How does a small helical protein grip a surface that mixes greasy side chains with charged ones? Nonpolar groups gain from burial, whereas charges give up water reluctantly and need partners in return. Our example is bacterial dihydrofolate reductase, faced by an 82-residue minibinder. Every structure and outcome here is computed, not measured.

Target sequence: MKKITLVVAMSDNGMIGQDNRLLWHLPNDLKHFKALTINKPVIMGRKTYESIGKPLPNRQNIILTKARYLQVPGCEVVHSVNEALDVSQEAPEVMVIGGGEIYRLFMPLITTMHITYVHTQISGDVSFPEFDKSKWQEVVRENYQKDEKHLYNYSFVTYTRR

Starting binder: MKRFKFKELKTKAEALAQYREFMKYLEKRYDKIDKRAEELRKAGKLEEYKEYVKKEQGELEEDRAKFINTMLPFFIEFFIFL

Predicted starting complex, target first:
Amino acid sequence: MKKITLVVAMSDNGMIGQDNRLLWHLPNDLKHFKALTINKPVIMGRKTYESIGKPLPNRQNIILTKARYLQVPGCEVVHSVNEALDVSQEAPEVMVIGGGEIYRLFMPLITTMHITYVHTQISGDVSFPEFDKSKWQEVVRENYQKDEKHLYNYSFVTYTRR
Amino acid sequence: MKRFKFKELKTKAEALAQYREFMKYLEKRYDKIDKRAEELRKAGKLEEYKEYVKKEQGELEEDRAKFINTMLPFFIEFFIFL
Repeated sequence: MKKITLVVAMSDNGMIGQDNRLLWHLPNDLKHFKALTINKPVIMGRKTYESIGKPLPNRQNIILTKARYLQVPGCEVVHSVNEALDVSQEAPEVMVIGGGEIYRLFMPLITTMHITYVHTQISGDVSFPEFDKSKWQEVVRENYQKDEKHLYNYSFVTYTRR
Repeated sequence: MKRFKFKELKTKAEALAQYREFMKYLEKRYDKIDKRAEELRKAGKLEEYKEYVKKEQGELEEDRAKFINTMLPFFIEFFIFL
């Protein structure tokens, strides 16, 4: 059975706006993201792809969009959840990496969430979809203090669907 | 729609500002391309559709390459650690 895992970084108030990873400047979160996703398919929306700017190395890059015309070198462009799963069917696990609309589309299928909480409050337009925490079990929490290279306190948290 | 004009960057703050401006530019540009491409497709104008999307995607690829090249010196860790 294919495992569908969600990966996200968000503020304490749930803001994910336009891939804030560049703005937060958290090298250990970037390394964590890579460790979670390397050698696995990654599924993202067009806006998330553009915020990264290039295909992620050593991963099958899948862009889910309604834009039928779109072609992106180094990526597979698909137009439905089922198509995304079809082109990645050989992999035992696929990683859903955003943005907000993509998270919403896949949420019914997700069984594991890796959330980086960046401990700050930000204003923004895009928030992570609300989820019923009673249906999710926290199985990992690693708390980290800010330091010379990290401007914020942050936590790596893993939830599994009950 | 006018192509994005990339400026010579001297500071990380200028690079961050251009990043945000470029993302806004892409959102507007994609809105226009999506709308026009769908109009041509629904009208059955296959050759016009092919020419339009080829041109627009080529320009987007050029803009994206310039974006990465101008941003890379200021955000090396972002591009290396991903």

Each round mutates the incumbent, meaning the best binder so far, and is judged against it.

## Round 1

Y30V and Q57Y alter two polar contacts. Binder Tyr30 lies against target Arg46 and hydrogen-bonds to target Glu50, while binder Gln57 bonds to the target backbone at Tyr69 and Gln71. Predicted affinity is diminished, so the start stands. Both replacements still pack, but neither keeps those hydrogen bonds, a plausible cause.

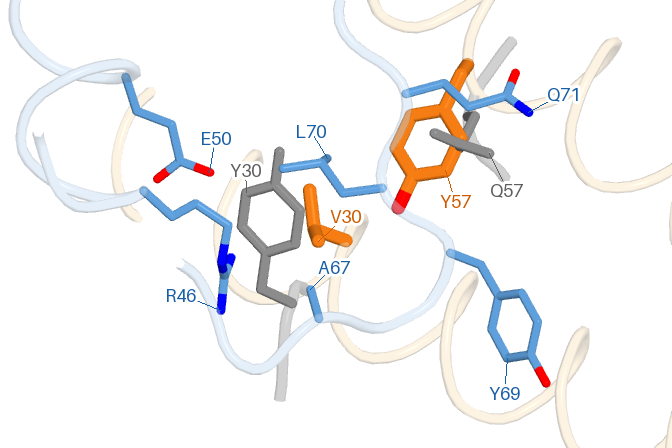
Q57Y and Y30V (old side chains gray, new orange) with target Arg46, Glu50, Tyr69 and Gln71 (blue). In every panel, a dashed line is a polar contact in that particular model; a bond that most other predictions lack is treated as absent in the text.

## Round 2

Y19H changes a binder tyrosine that touches target Leu22 and bonds to the target's Ser51 backbone. F81L changes a phenylalanine resting on target Pro27, Leu30 and Lys31. Binding is expected to increase, and both mutations are kept. The replacements preserve these contacts, and the histidine adds target Asp19. Smaller side chains may fit more comfortably, though neither is tested alone.

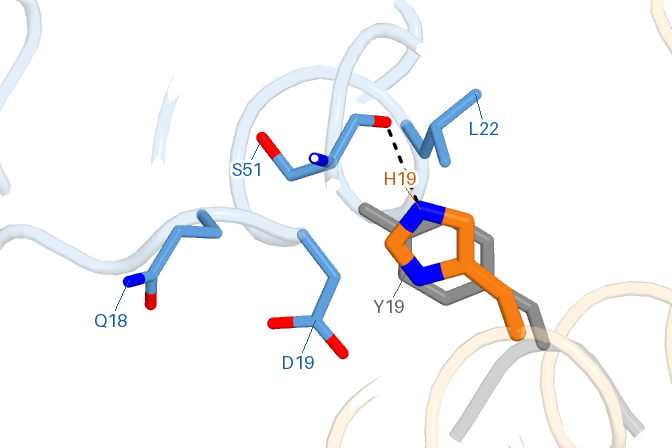
Y19H with target Asp19, Leu22 and Ser51.

## Round 3

R64V, F67I, I68L and F78H come together. Binder Arg64 pairs with target Glu50, binder Phe67 and Ile68 touch target Gly53, and binder Phe78 meets target Arg21, Leu22 and Leu30. The variant shows far poorer predicted binding and is dropped. Valine forfeits the salt bridge, isoleucine loses contact, and leucine stays on the glycine. Histidine keeps its neighbors, but a polar ring probably suits leucines poorly.

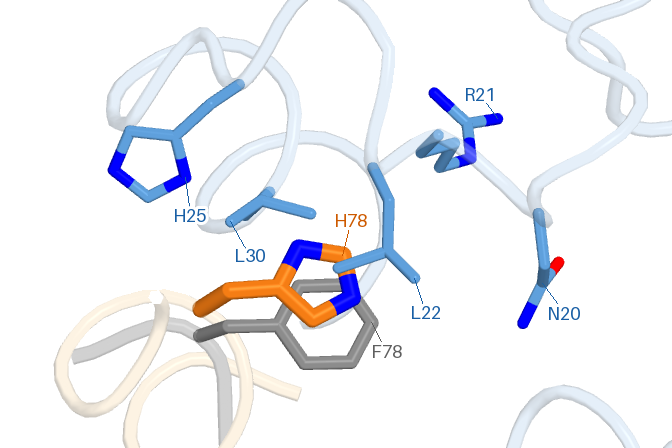
F78H with target Arg21, Leu22 and Leu30.

## Round 4

Here we have T11N, I33T, F67M and F79Y. Binder Thr11 has no stable contact, while binder Ile33, Phe67 and Phe79 touch target Tyr69, Gly53 and Lys54, respectively. The predicted effect is an improvement, and all four are carried forward. Threonine keeps its partner, tyrosine only grazes the target, and asparagine and methionine hold no contact. The gain may be indirect, since binder Tyr49, Arg64 and Ile68 pick up packing.

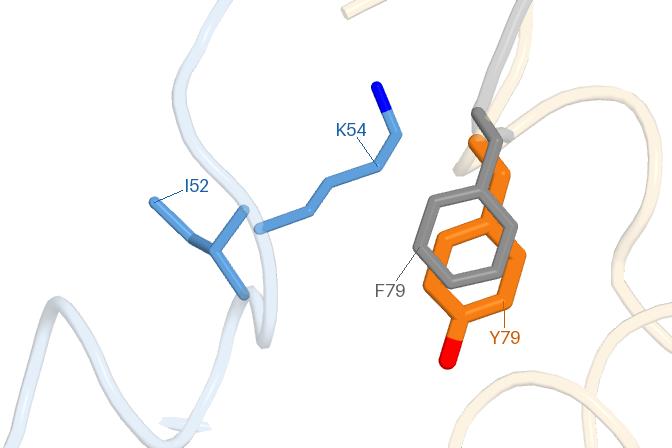
F79Y with target Ile52 and Lys54.

## Round 5

E27P, D34S and E61D change binder acids that meet target Lys47, Arg46 and Pro73, respectively. L82F changes the terminal leucine, which sits among target Leu30, Phe33 and Leu56. Computed affinity decreases sharply, and the incumbent stays. Phenylalanine touches more, but the salt bridges to the target's Lys47 and Arg46 vanish, as does the Pro73 contact. Proline may also distort the first helix.

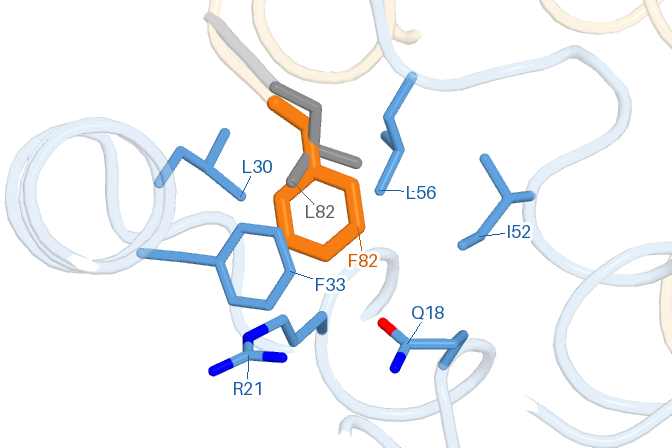
L82F with target Leu30, Phe33, Ile52 and Leu56.

## Round 6

D31E lengthens a binder residue with no lasting contact, and V53A trims one touching target Tyr69. Predicted affinity is diminished, so neither is kept. Neither new residue holds the target, and binder Thr33 and Asp34 also release the tyrosine. The valine probably helps seat that ring.

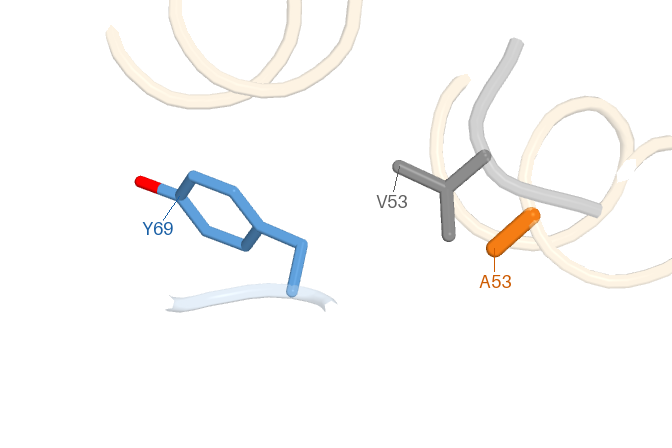
V53A with target Tyr69.

## Round 7

Q57A removes the binder amide bonded to the backbone of target Gln71, and E77D shortens an acid resting on target Pro27. Binding is expected to decrease, and the pair is discarded. Both replacements merely brush the target, and binder Asp34 loses its bonds to target Arg46 and Tyr69. Several small losses may add up.

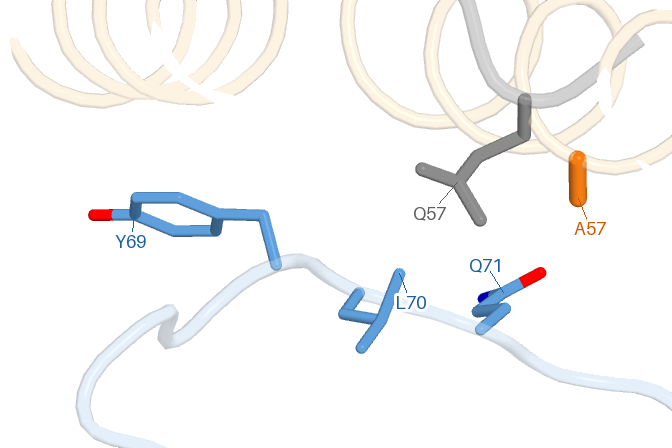
Q57A with target Tyr69, Leu70 and Gln71.

## Round 8

Y30W enlarges the binder ring bonded to target Glu50, and L82D puts charge beside target Leu30, Phe33 and Leu56. The variant shows poorer predicted binding and is set aside. Tryptophan packs but loses the hydrogen bond. Aspartate leaves the nonpolar cluster for a salt bridge with target Arg59, which may not repay the lost burial.

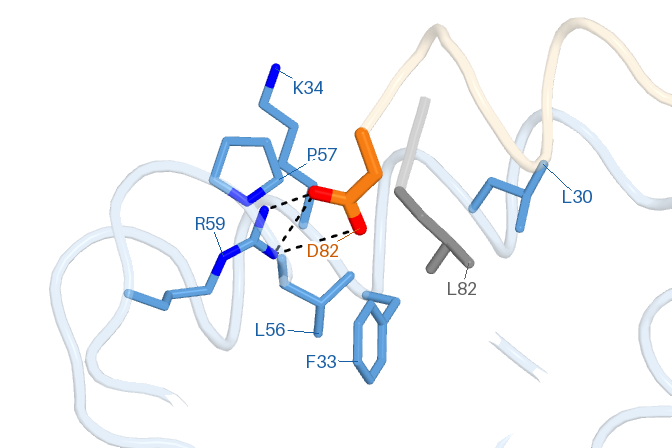
L82D with target Leu30, Phe33, Leu56 and Arg59.

## Round 9

The mutations are H19Q, Q57W, I68S and L81D. Binder His19 and Gln57 bond to the target backbone, binder Ile68 covers target Gly53 and Lys54, and binder Leu81 touches target Pro27, Leu30 and Lys31. The predicted effect is a large reduction, so none survives. Glutamine keeps its bond without the packing, while tryptophan packs without a bond. Serine and aspartate scarcely reach the target, suggesting that lost nonpolar contact matters.

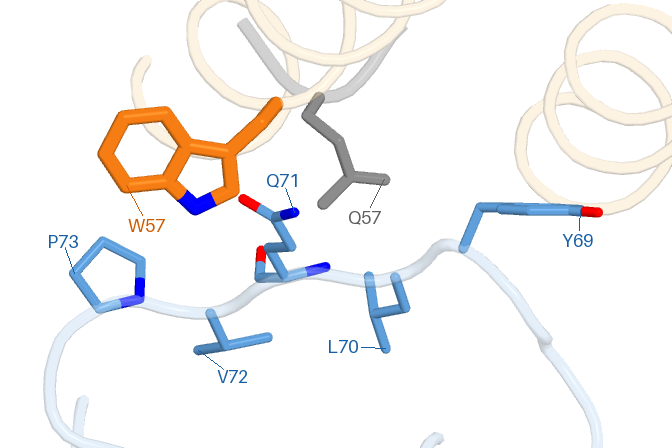
Q57W with target Gln71 and Pro73.

## Round 10

Q57A again removes the bond to target Gln71, now with I68V trimming the residue over target Gly53 and Lys54. Computed affinity is roughly maintained, and the incumbent remains. Valine still covers the glycine, and alanine hardly touches the target. Apparently the glutamine's bond is dispensable in this setting.

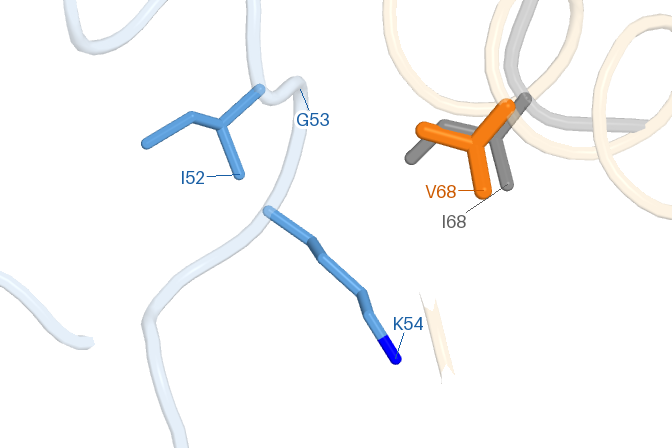
I68V with target Gly53 and Lys54.

## Round 11

E27L replaces the binder's salt-bridge partner for target Lys47, and F75Q replaces a ring lying on target Leu22. Predicted affinity is greatly diminished, and both are rejected. Leucine touches the lysine but cannot balance its charge. Glutamine loses contact, and binder Met71 and Phe78 shed packing too. Either mutation could be responsible.

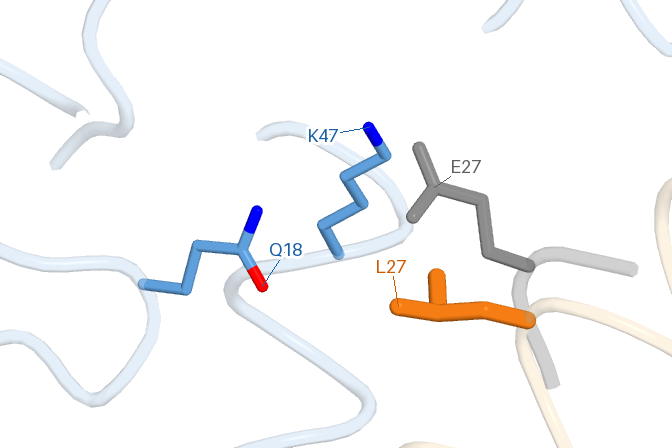
E27L with target Lys47.

## Round 12

V53Y and Q57I change binder residues contacting target Tyr69 and Gln71, respectively. Binding is expected to fall steeply, so the incumbent holds. Yet the new tyrosine bonds to the target backbone from Tyr69 to Gln71, and isoleucine reaches target Pro73. Added bulk may shift this loop, since binder Thr33 loses its packing and binder Asp34 its salt bridge.

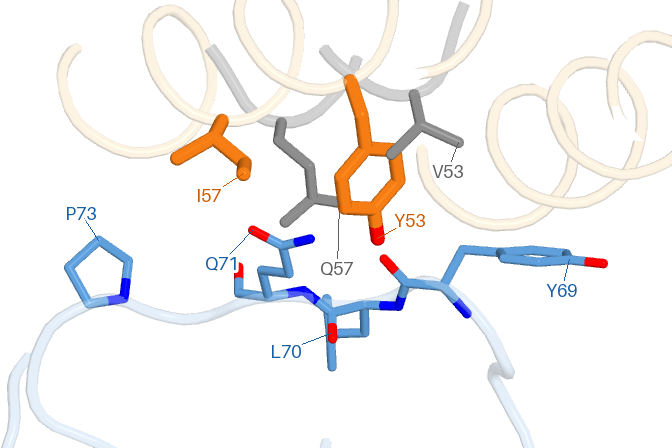
V53Y and Q57I with target Tyr69, Leu70, Gln71 and Pro73.

## Round 13

E27D shortens the acid paired with target Lys47, and Q57W replaces the amide bonded to target Gln71. The variant shows poorer predicted binding and is dropped. Aspartate pairs with both target Arg46 and Lys47, and tryptophan packs along the target's Tyr69 loop. Binder Asp34 loses its salt bridge, so contacts may simply be traded, but they do not clearly explain the decline.

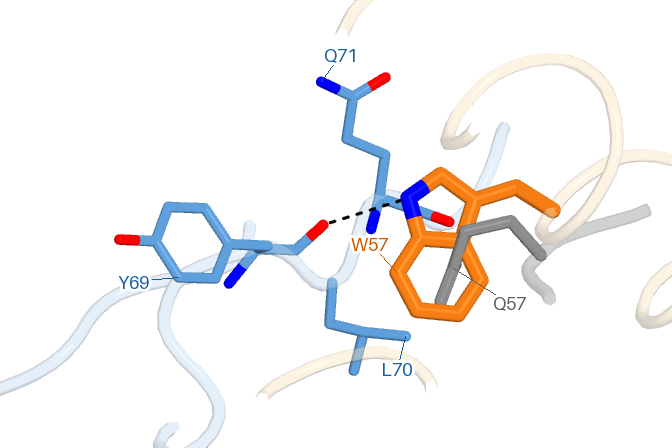
Q57W with target Tyr69, Leu70 and Gln71.

## Round 14

R20N, D34E, Y49F and F75R arrive together. Binder Arg20 grazes target Asp19, binder Asp34 bonds to target Arg46 and Tyr69, binder Tyr49 touches that same tyrosine, and binder Phe75 covers target Leu22. The predicted effect is a large reduction, and all are discarded. The complex cannot be modelled reliably, so its contacts are unknown. Charge against a leucine is one suspect.

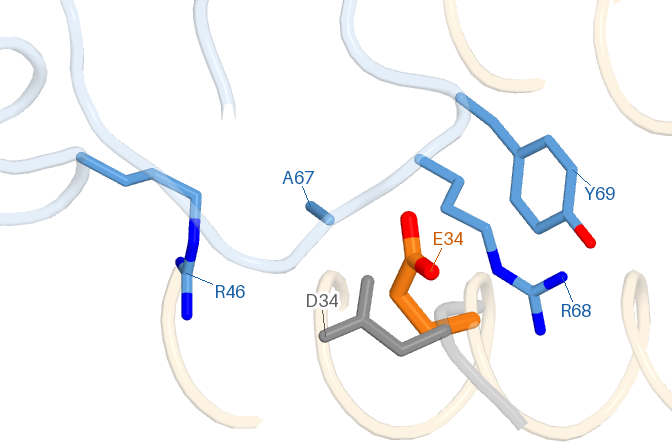
D34E with target Arg46 and Tyr69.

## Round 15

K12Q changes a binder lysine that just brushes target His25, and Y52L changes a tyrosine without stable target contact. Computed affinity increases, and both join the incumbent. Neither replacement gains a contact. Elsewhere, binder Tyr30 reaches target Leu70 and binder Gln57 loses its backbone bond, which leaves the gain unexplained.

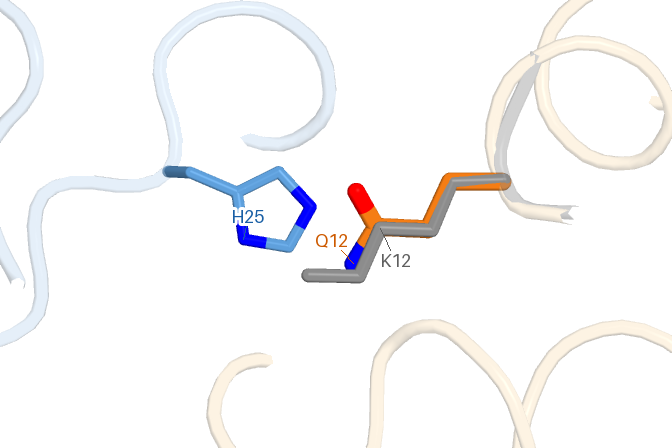
K12Q with target His25.

## Round 16

E51A removes a binder acid with no regular target partner, and E77D shortens the one on target Pro27. Predicted affinity is about retained, and the incumbent is unchanged. Alanine makes no contact and aspartate only skims the target, so both positions appear tolerant here.

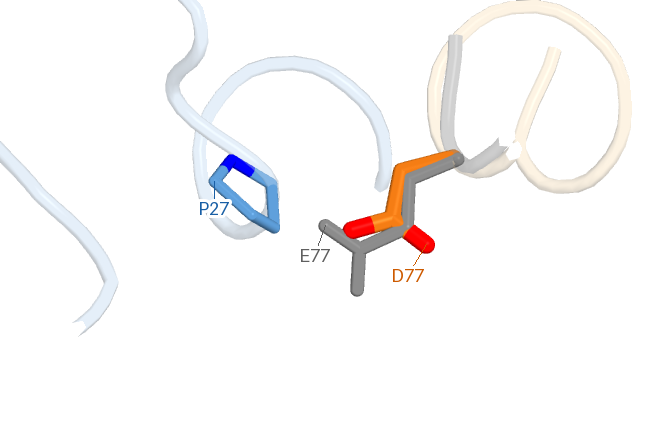
E77D with target Pro27.

## Round 17

L16Y enlarges a residue touching target Asp19 and Leu23, and D34W replaces the acid bonded to target Arg46 and Tyr69. Binding is expected to stay about level, so neither is adopted. Tyrosine adds target Leu22, while tryptophan keeps only packing on target Tyr69. Binder Glu27 now pairs with target Arg46, perhaps compensating for the missing acid.

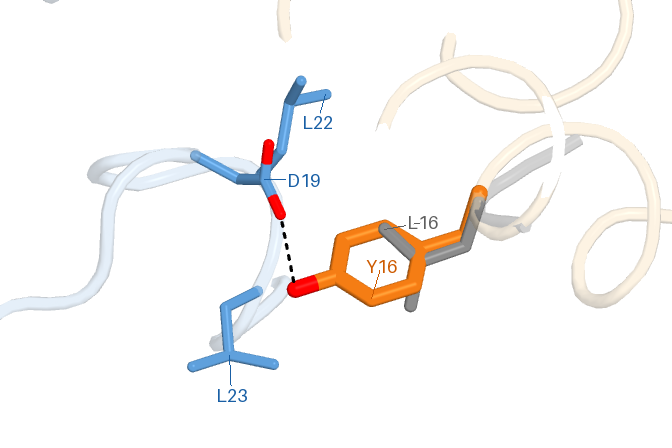
L16Y with target Asp19, Leu22 and Leu23.

## What the target wants

The best design comes from round 15 and carries T11N, K12Q, Y19H, I33T, Y52L, F67M, F79Y and F81L. It is predicted to bind far better than the start, with a confidently modelled interface.

Final binder: MKRFKFKELKNQAEALAQHREFMKYLEKRYDKTDKRAEELRKAGKLEEYKELVKKEQGELEEDRAKMINTMLPFFIEFYILL

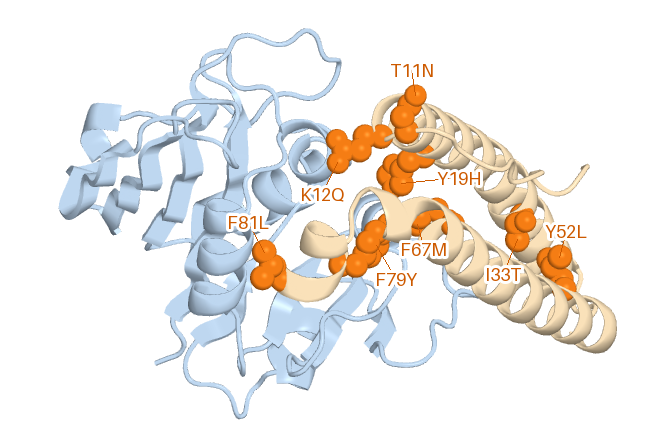
The final complex, with the target pale blue, the binder pale orange and side chains that differ from the start as orange spheres.

Because mutations came in groups, each positional lesson is an inference. The predictions favor nonpolar binder residues on the target's greasy patches: Phe75 and Phe78 over target Leu22, Leu81 against target Pro27 and Leu30, and Leu82 beside target Phe33 and Leu56. Binder position 68 suits an aliphatic side chain over target Gly53.

They also favor partners for the target's polar groups. Binder Glu27 meets target Lys47, binder Tyr30 and Arg64 engage target Glu50, and binder His19 bonds to the target's Ser51 backbone. Binder Asp34 serves target Arg46, though another acid may substitute. Beside target Tyr69, a medium-sized valine is preferred at binder position 53.

The changes to avoid, by these predictions, are polar or charged groups on the nonpolar patches, loss of the acid at binder position 27, and extra bulk at binder positions 53 and 57, even when it adds contacts.